# Editing a minibinder against a Nocardia EFTu-like protein

The target was a translation elongation factor EFTu-like domain-containing protein from Nocardia.

Target sequence: MTEVNFTVTDVFDIQTRDGLLVAGQLVSGEITAGDVLRNATTGKPVTVLGVEFHSSREPGRFTLIIDRRDHAHIQVGQHLEGPR

Starting binder: GKVKVLEFDFKKNEFTEEEATVSEREKWGDPIMTLKELKEHLKKELKKKPKFLKKVLKEVKKLLKKGKKIIQVTYFKAKRGGGPSSEHIFIRFN

Modelled complex:
């Protein structure tokens, strides 16, 4: 059982994209489109609509496409956890 | 600048291509993806969909053979309430 831990490093709200772009580091676990994560500080839900991966110098770097309705549930520096 | 986007629609089982404007986020030091990195990510997402994995990788290999650079790949899957689901792969390349 590997719990998801994702550290948020950047948030971008780009009009032409299909949701909120939440960049960060996947510390543990796996995230895929359709997952509902939780803000580890507030418990608020964060719905993952998509995952965007990059070639990077930093393994584990992902950008999540998050439902814009969850924008208030996310801040840079926070951790996302789950699903159960 | 501009990038091209190859979109795979899982329901229609087809690719379409469009142009997109490079956003500030996409300029943010996006190194070129290797085939190895791309295979690793796609295998994880599509482990239960091997025919789609094969089809997407075939198209990626065609882009690479033409000298294209793969910038980003997005796996998108949305379902809202009782509405229709939307499942896509987006490949941004230059």
């Amino acid at each position: 059982m590997t719990e998801v831990n994702f550290t948020v490093t950047d948030v971008f709200d780009i009009q032409t994209r299909d949701g909120l772009l939440v960049a960060g580091q996947l510390v543990s676990g796996e995230i895929t489109a359709g997952d509902v994560l939780r803000n580890a500080t507030t418990g608020k839900p964060v719905t993952v609509l998509g995952v965007e991966f990059h070639s990077s110098r930093e393994p584990g770097r992902f950008t999540l496409i998050i439902d814009r309705r969850d924008h208030a549930h996310i801040q840079v520096g926070q951790h996302l956890e789950g699903p159960r | 600048g501009k990038v091209k986007v190859l979109e795979f629609d899982f329901k229609k089982n087809e690719f379409t291509e469009e142009e997109a404007t490079v956003s500030e986020r996409e300029k943010w030091g996006d190194p070129i993806m290797t085939l190895k990195e791309l295979k690793e990510h796609l295998k994880k997402e599509l482990k239960k969909k091997p025919k789609f994995l094969k089809k997407v990788l075939k198209e990626v290999k065609k882009l690479l053979k033409k000298g294209k650079k793969i910038i980003q790949v997005t796996y998108f899957k949305a379902k809202r309430g009782g509405g229709p689901s939307s499942e896509h792969i987006f490949i941004r390349f230059n």

All structures and binding effects here were computed, and only experiments could confirm them.

## Helix 1 and strand 3

The binder mutant Glu26Trp ranked lower than the starting design, which remained the incumbent. Glu26, in helix 1, had formed a salt bridge with target Arg17. The mutant could not be placed reliably, but a neutral tryptophan cannot replace that charge pair.

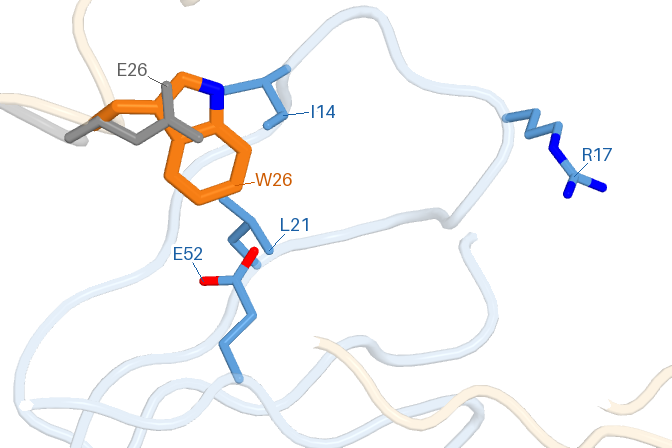
Glu26Trp, with the old side chain gray, the new one orange, and target Ile14, Arg17, Leu21 and Glu52 blue. In every panel, a dashed line is a polar contact in that particular model; some don't hold up in repeat predictions, and the text doesn't count them.

Phe76Glu was predicted to bind better and became the incumbent. In strand 3, phenylalanine had rested against target Asp18, Leu49 and Ile65, whereas glutamate touched target Asp18 and Gly50. Neighboring acids should repel, so the local contacts did not explain the gain. New hydrogen bonds elsewhere, from binder Ile32 and Glu37 to target Arg57 and Ser56 respectively, may have contributed.

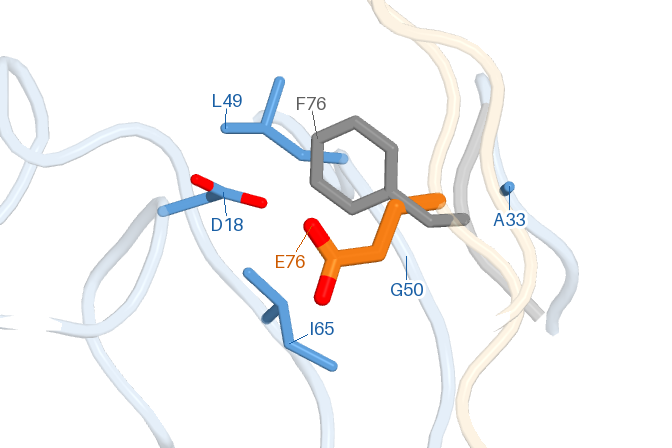
Phe76Glu beside target Asp18, Leu49, Gly50 and Ile65.

Adding Val73Phe gave a better predicted binder, which was carried forward. Both residues made a backbone hydrogen bond with target Phe53 and lay against it, so the advantage may have come from pairing aromatic rings. Binder Thr74 also gained a hydrogen bond to target Glu52, although binder Glu26 lost its salt bridge.

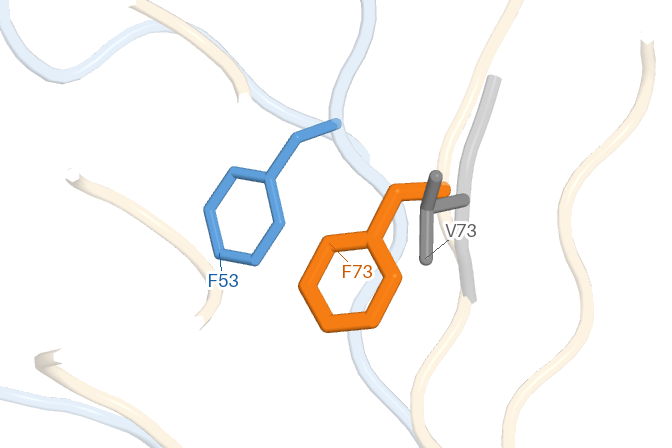
Val73Phe next to target Phe53.

Phe73Ile ranked far lower, so phenylalanine stayed. No dependable model of the complex emerged. Isoleucine, like valine, is branched and aliphatic, which suggested that hydrophobicity alone was a poor substitute for a ring beside target Phe53.

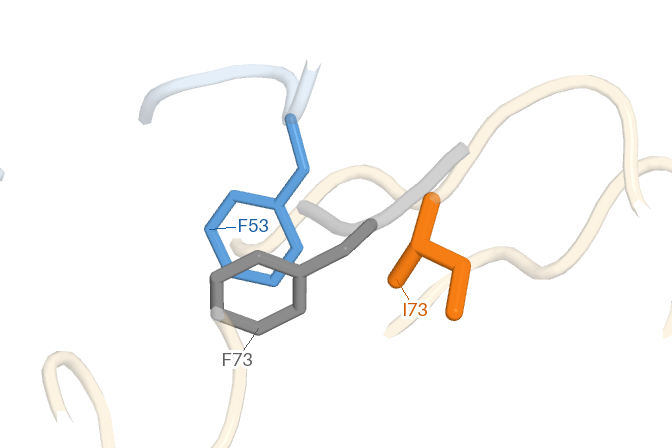
Phe73Ile next to target Phe53.

The double mutant Lys44Arg/Tyr75Leu was predicted to bind far more weakly and was dropped. Lys44, in helix 2, had touched target Glu30, while Tyr75 had covered target Ala33 and Val51 and bonded to the latter's backbone. Losing the ring may have mattered, but the mutant's placement was uncertain and neither edit was isolated.

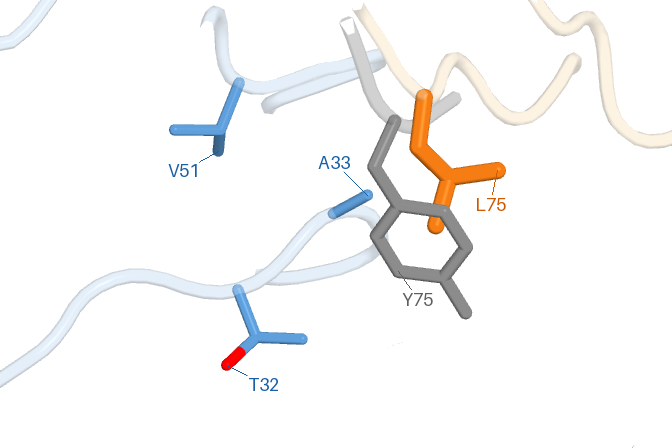
Tyr75Leu with target Thr32, Ala33 and Val51.

Arg25Tyr/Tyr75Glu was a far poorer predicted binder, with no trustworthy bound structure. Arg25, in helix 1, had made a salt bridge with target Glu52 and hydrogen bonds to target His54 and Thr63. The edits removed its positive charge and put an acid where Tyr75 had met nonpolar side chains. Either could have been responsible.

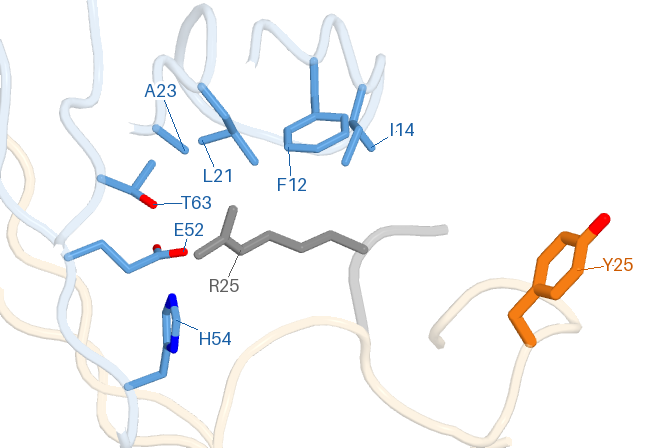
Arg25Tyr, overlaid on the earlier design's pose, near target Phe12, Glu52, His54 and Thr63.

## Around target Ser55

Ile32Gln ranked far below the incumbent. Isoleucine, in the loop after helix 1, had only grazed target Ser55. Glutamine made a backbone hydrogen bond to it, and binder Trp28 gained contact with target Asp10. These added contacts left the drop unexplained.

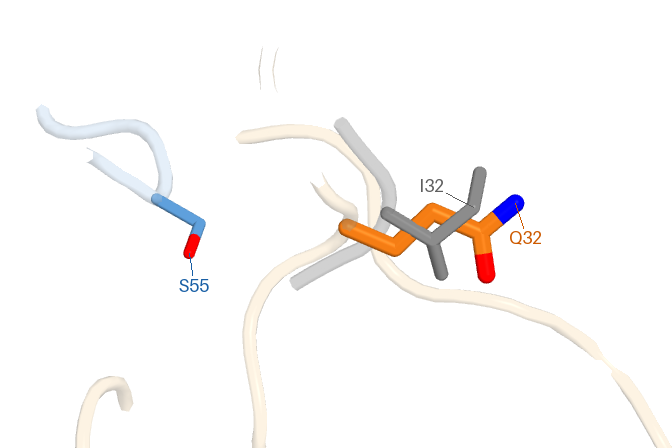
Ile32Gln beside target Ser55.

With Glu37Asp/Lys77Pro, predicted binding was far worse and the binder's position was unresolved. Glu37, in helix 2, had hydrogen-bonded to target Ser55, which a shorter aspartate might not reach. Lys77, just past strand 3, had touched target Ala33 and bonded to the backbone of target Leu49, an arrangement proline might disrupt.

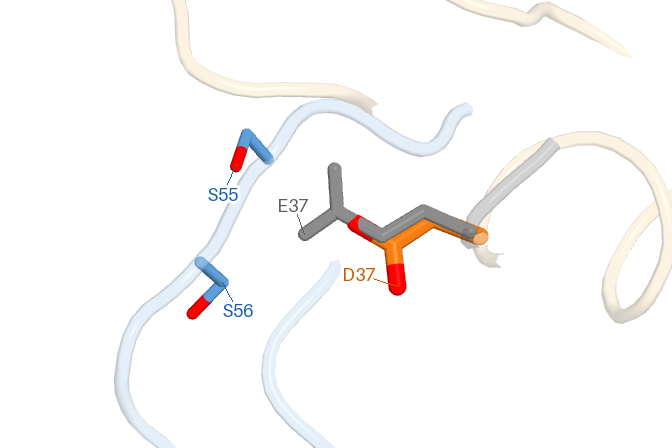
Glu37Asp, overlaid on the earlier design's pose, with target Ser55 and Ser56.

## Strands 3 and 4 and their connecting loop

Glu76Trp was predicted to bind more weakly than the incumbent. Tryptophan removed the like-charge pairing with target Asp18 and regained phenylalanine's contacts with target Leu49 and Ile65. Both aromatics thus trailed glutamate, suggesting that covering this nonpolar patch with a ring brought no net benefit.

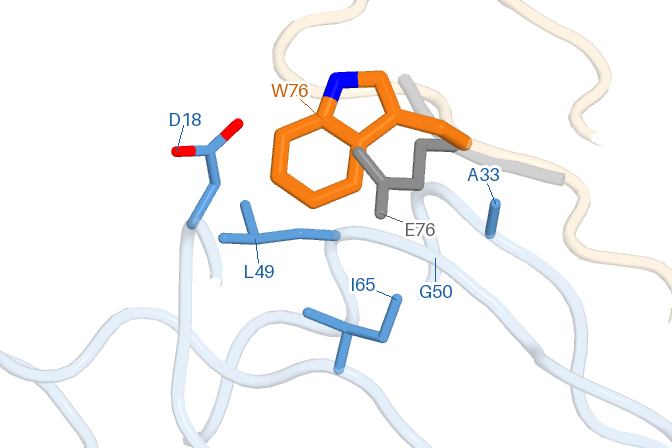
Glu76Trp among target Asp18, Leu49, Gly50 and Ile65.

Arg92Phe ranked far lower. Arg92, in strand 4, had sat near the similarly charged target Arg17 but also formed a salt bridge with target Glu52. The mutant gave no reliable complex, so it could only be inferred that the bridge was worth more than relief from repulsion.

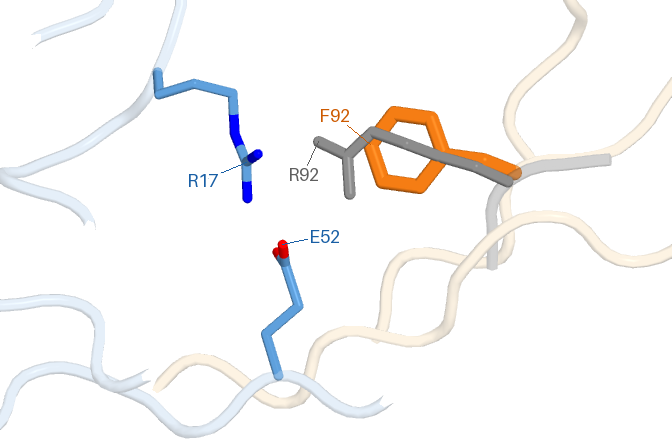
Arg92Phe, superimposed on the earlier design's pose, with target Arg17 and Glu52.

Glu76Ala produced a far poorer predicted binder whose contacts could not be assigned. Had repulsion from target Asp18 dominated, alanine should have helped. Perhaps glutamate's reach toward target Asp18 and Gly50 was useful, or alanine supported the strand poorly.

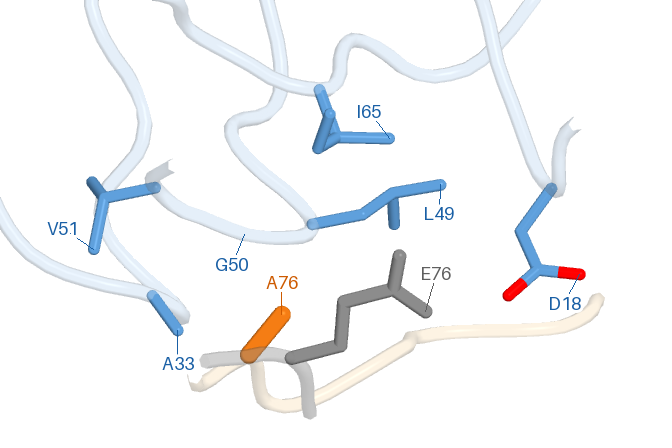
Glu76Ala, superimposed on the earlier design's pose, near target Asp18, Leu49, Gly50 and Ile65.

On its own, Lys77Pro was predicted to bind far worse, with no well-defined complex. Proline lacks an amide hydrogen and restricts the backbone, so it probably disturbed the pairing with target Leu49. This edit could account for the Glu37Asp/Lys77Pro result, leaving the effect of Glu37Asp unknown.

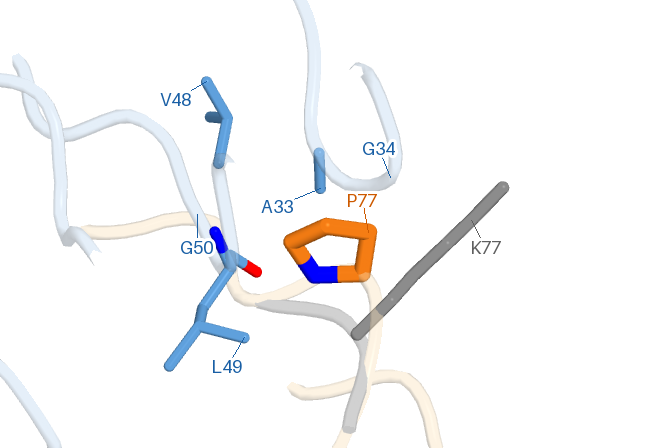
Lys77Pro, placed on the earlier design's pose, near target Ala33, Val48 and Leu49.

## Around target Glu52, Phe53 and His54

His41Asp ranked far lower and could not be positioned with confidence. Histidine, in helix 2, had leaned on target Phe53. A short, charged aspartate was presumably a poor partner for that ring.

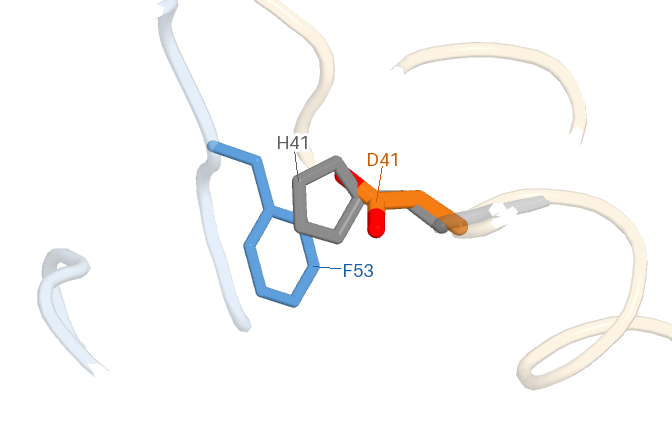
His41Asp, placed on the earlier design's pose, beside target Phe53.

Ile32Pro/Gln72Ser was predicted to bind more tightly and became the incumbent. Proline, like isoleucine, only brushed target Ser55, and serine kept glutamine's contacts with target Glu52 and His54. In helix 1, Glu24 gained contact with target Phe12 and Glu26 recovered its bridge to target Arg17, while Arg25 reached target Leu21 but lost its bridge to target Glu52. A stiffer loop or a smaller strand residue may have let the helix settle differently, but neither edit could be credited alone.

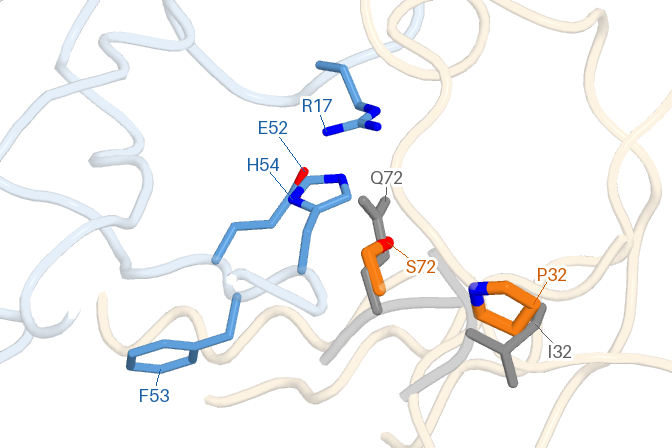
Ile32Pro/Gln72Ser with target Arg17, Glu52, Phe53 and His54.

Thr74Arg ranked far below this new incumbent. Threonine, in strand 3, had hydrogen-bonded to target Glu52 and touched target Ile65. Arginine formed salt bridges with target Asp18 and Glu52, but binder Ser23 and Glu24 lost contact with target Ile14 and Phe12, and binder Arg25 lost its hydrogen bond to target His54. The long side chain may have won its bridges at the expense of helix 1.

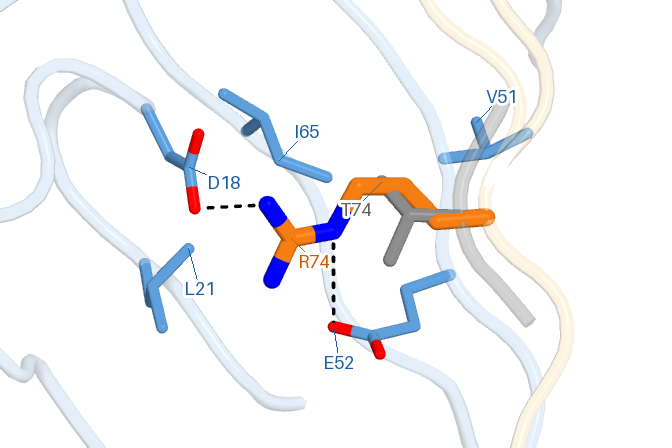
Thr74Arg among target Asp18, Leu21, Glu52 and Ile65.

His41Asp/Arg92Phe was a far poorer predicted binder and was not kept. The binder adopted a different pose, in which Asp41 touched target Phe53 and bonded to the backbone of target Ser56. Phe92 lay against target Phe12, Ile14 and Leu21 in place of arginine's contacts with target Arg17 and Glu52. These new contacts apparently could not rescue edits that had each ranked far lower alone.

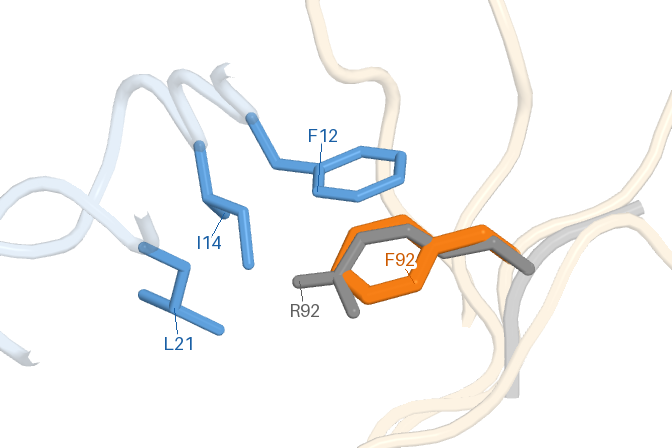
Arg92Phe with target Phe12, Ile14 and Leu21, the old binder overlaid on the new pose.

## The whole interface

The best design carried Ile32Pro/Gln72Ser/Val73Phe/Phe76Glu. It ranked far higher than the start, and its interface was modelled with confidence.

Final binder: GKVKVLEFDFKKNEFTEEEATVSEREKWGDPPMTLKELKEHLKKELKKKPKFLKKVLKEVKKLLKKGKKIISFTYEKAKRGGGPSSEHIFIRFN

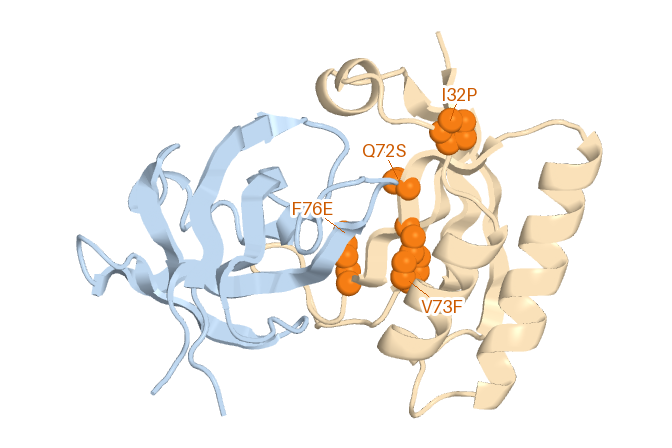
The final complex, with the target pale blue, the binder pale orange, and side chains that differ from the start as orange spheres.

The predictions favored a binder that paired backbone to backbone with a target strand, through binder Phe73, Tyr75 and Lys77 opposite target Phe53, Val51 and Leu49. Along this stretch of the binder they preferred phenylalanine to valine or isoleucine at 73, compact threonine to arginine at 74, and glutamate to aromatics or alanine at 76. They also favored binder His41 against target Phe53, binder Arg92 within reach of target Glu52, and binder Pro32 and Ser72 as a pair.

In helix 1, the preferred design offered an acid at 26 to target Arg17, while binder Arg25 and Trp28 covered the patch around target Phe12. Binder Arg25, Glu37 and Tyr75 appeared worth keeping, although they were changed only in double mutants.

The predictions argued against proline at binder position 77, aspartate at 41, glutamine at 32, and aromatic replacements for the charged residues at 26 and 92. They also gave no reason to pursue an extra hydrogen bond or salt bridge for its own sake, since mutants that gained one could still rank far lower.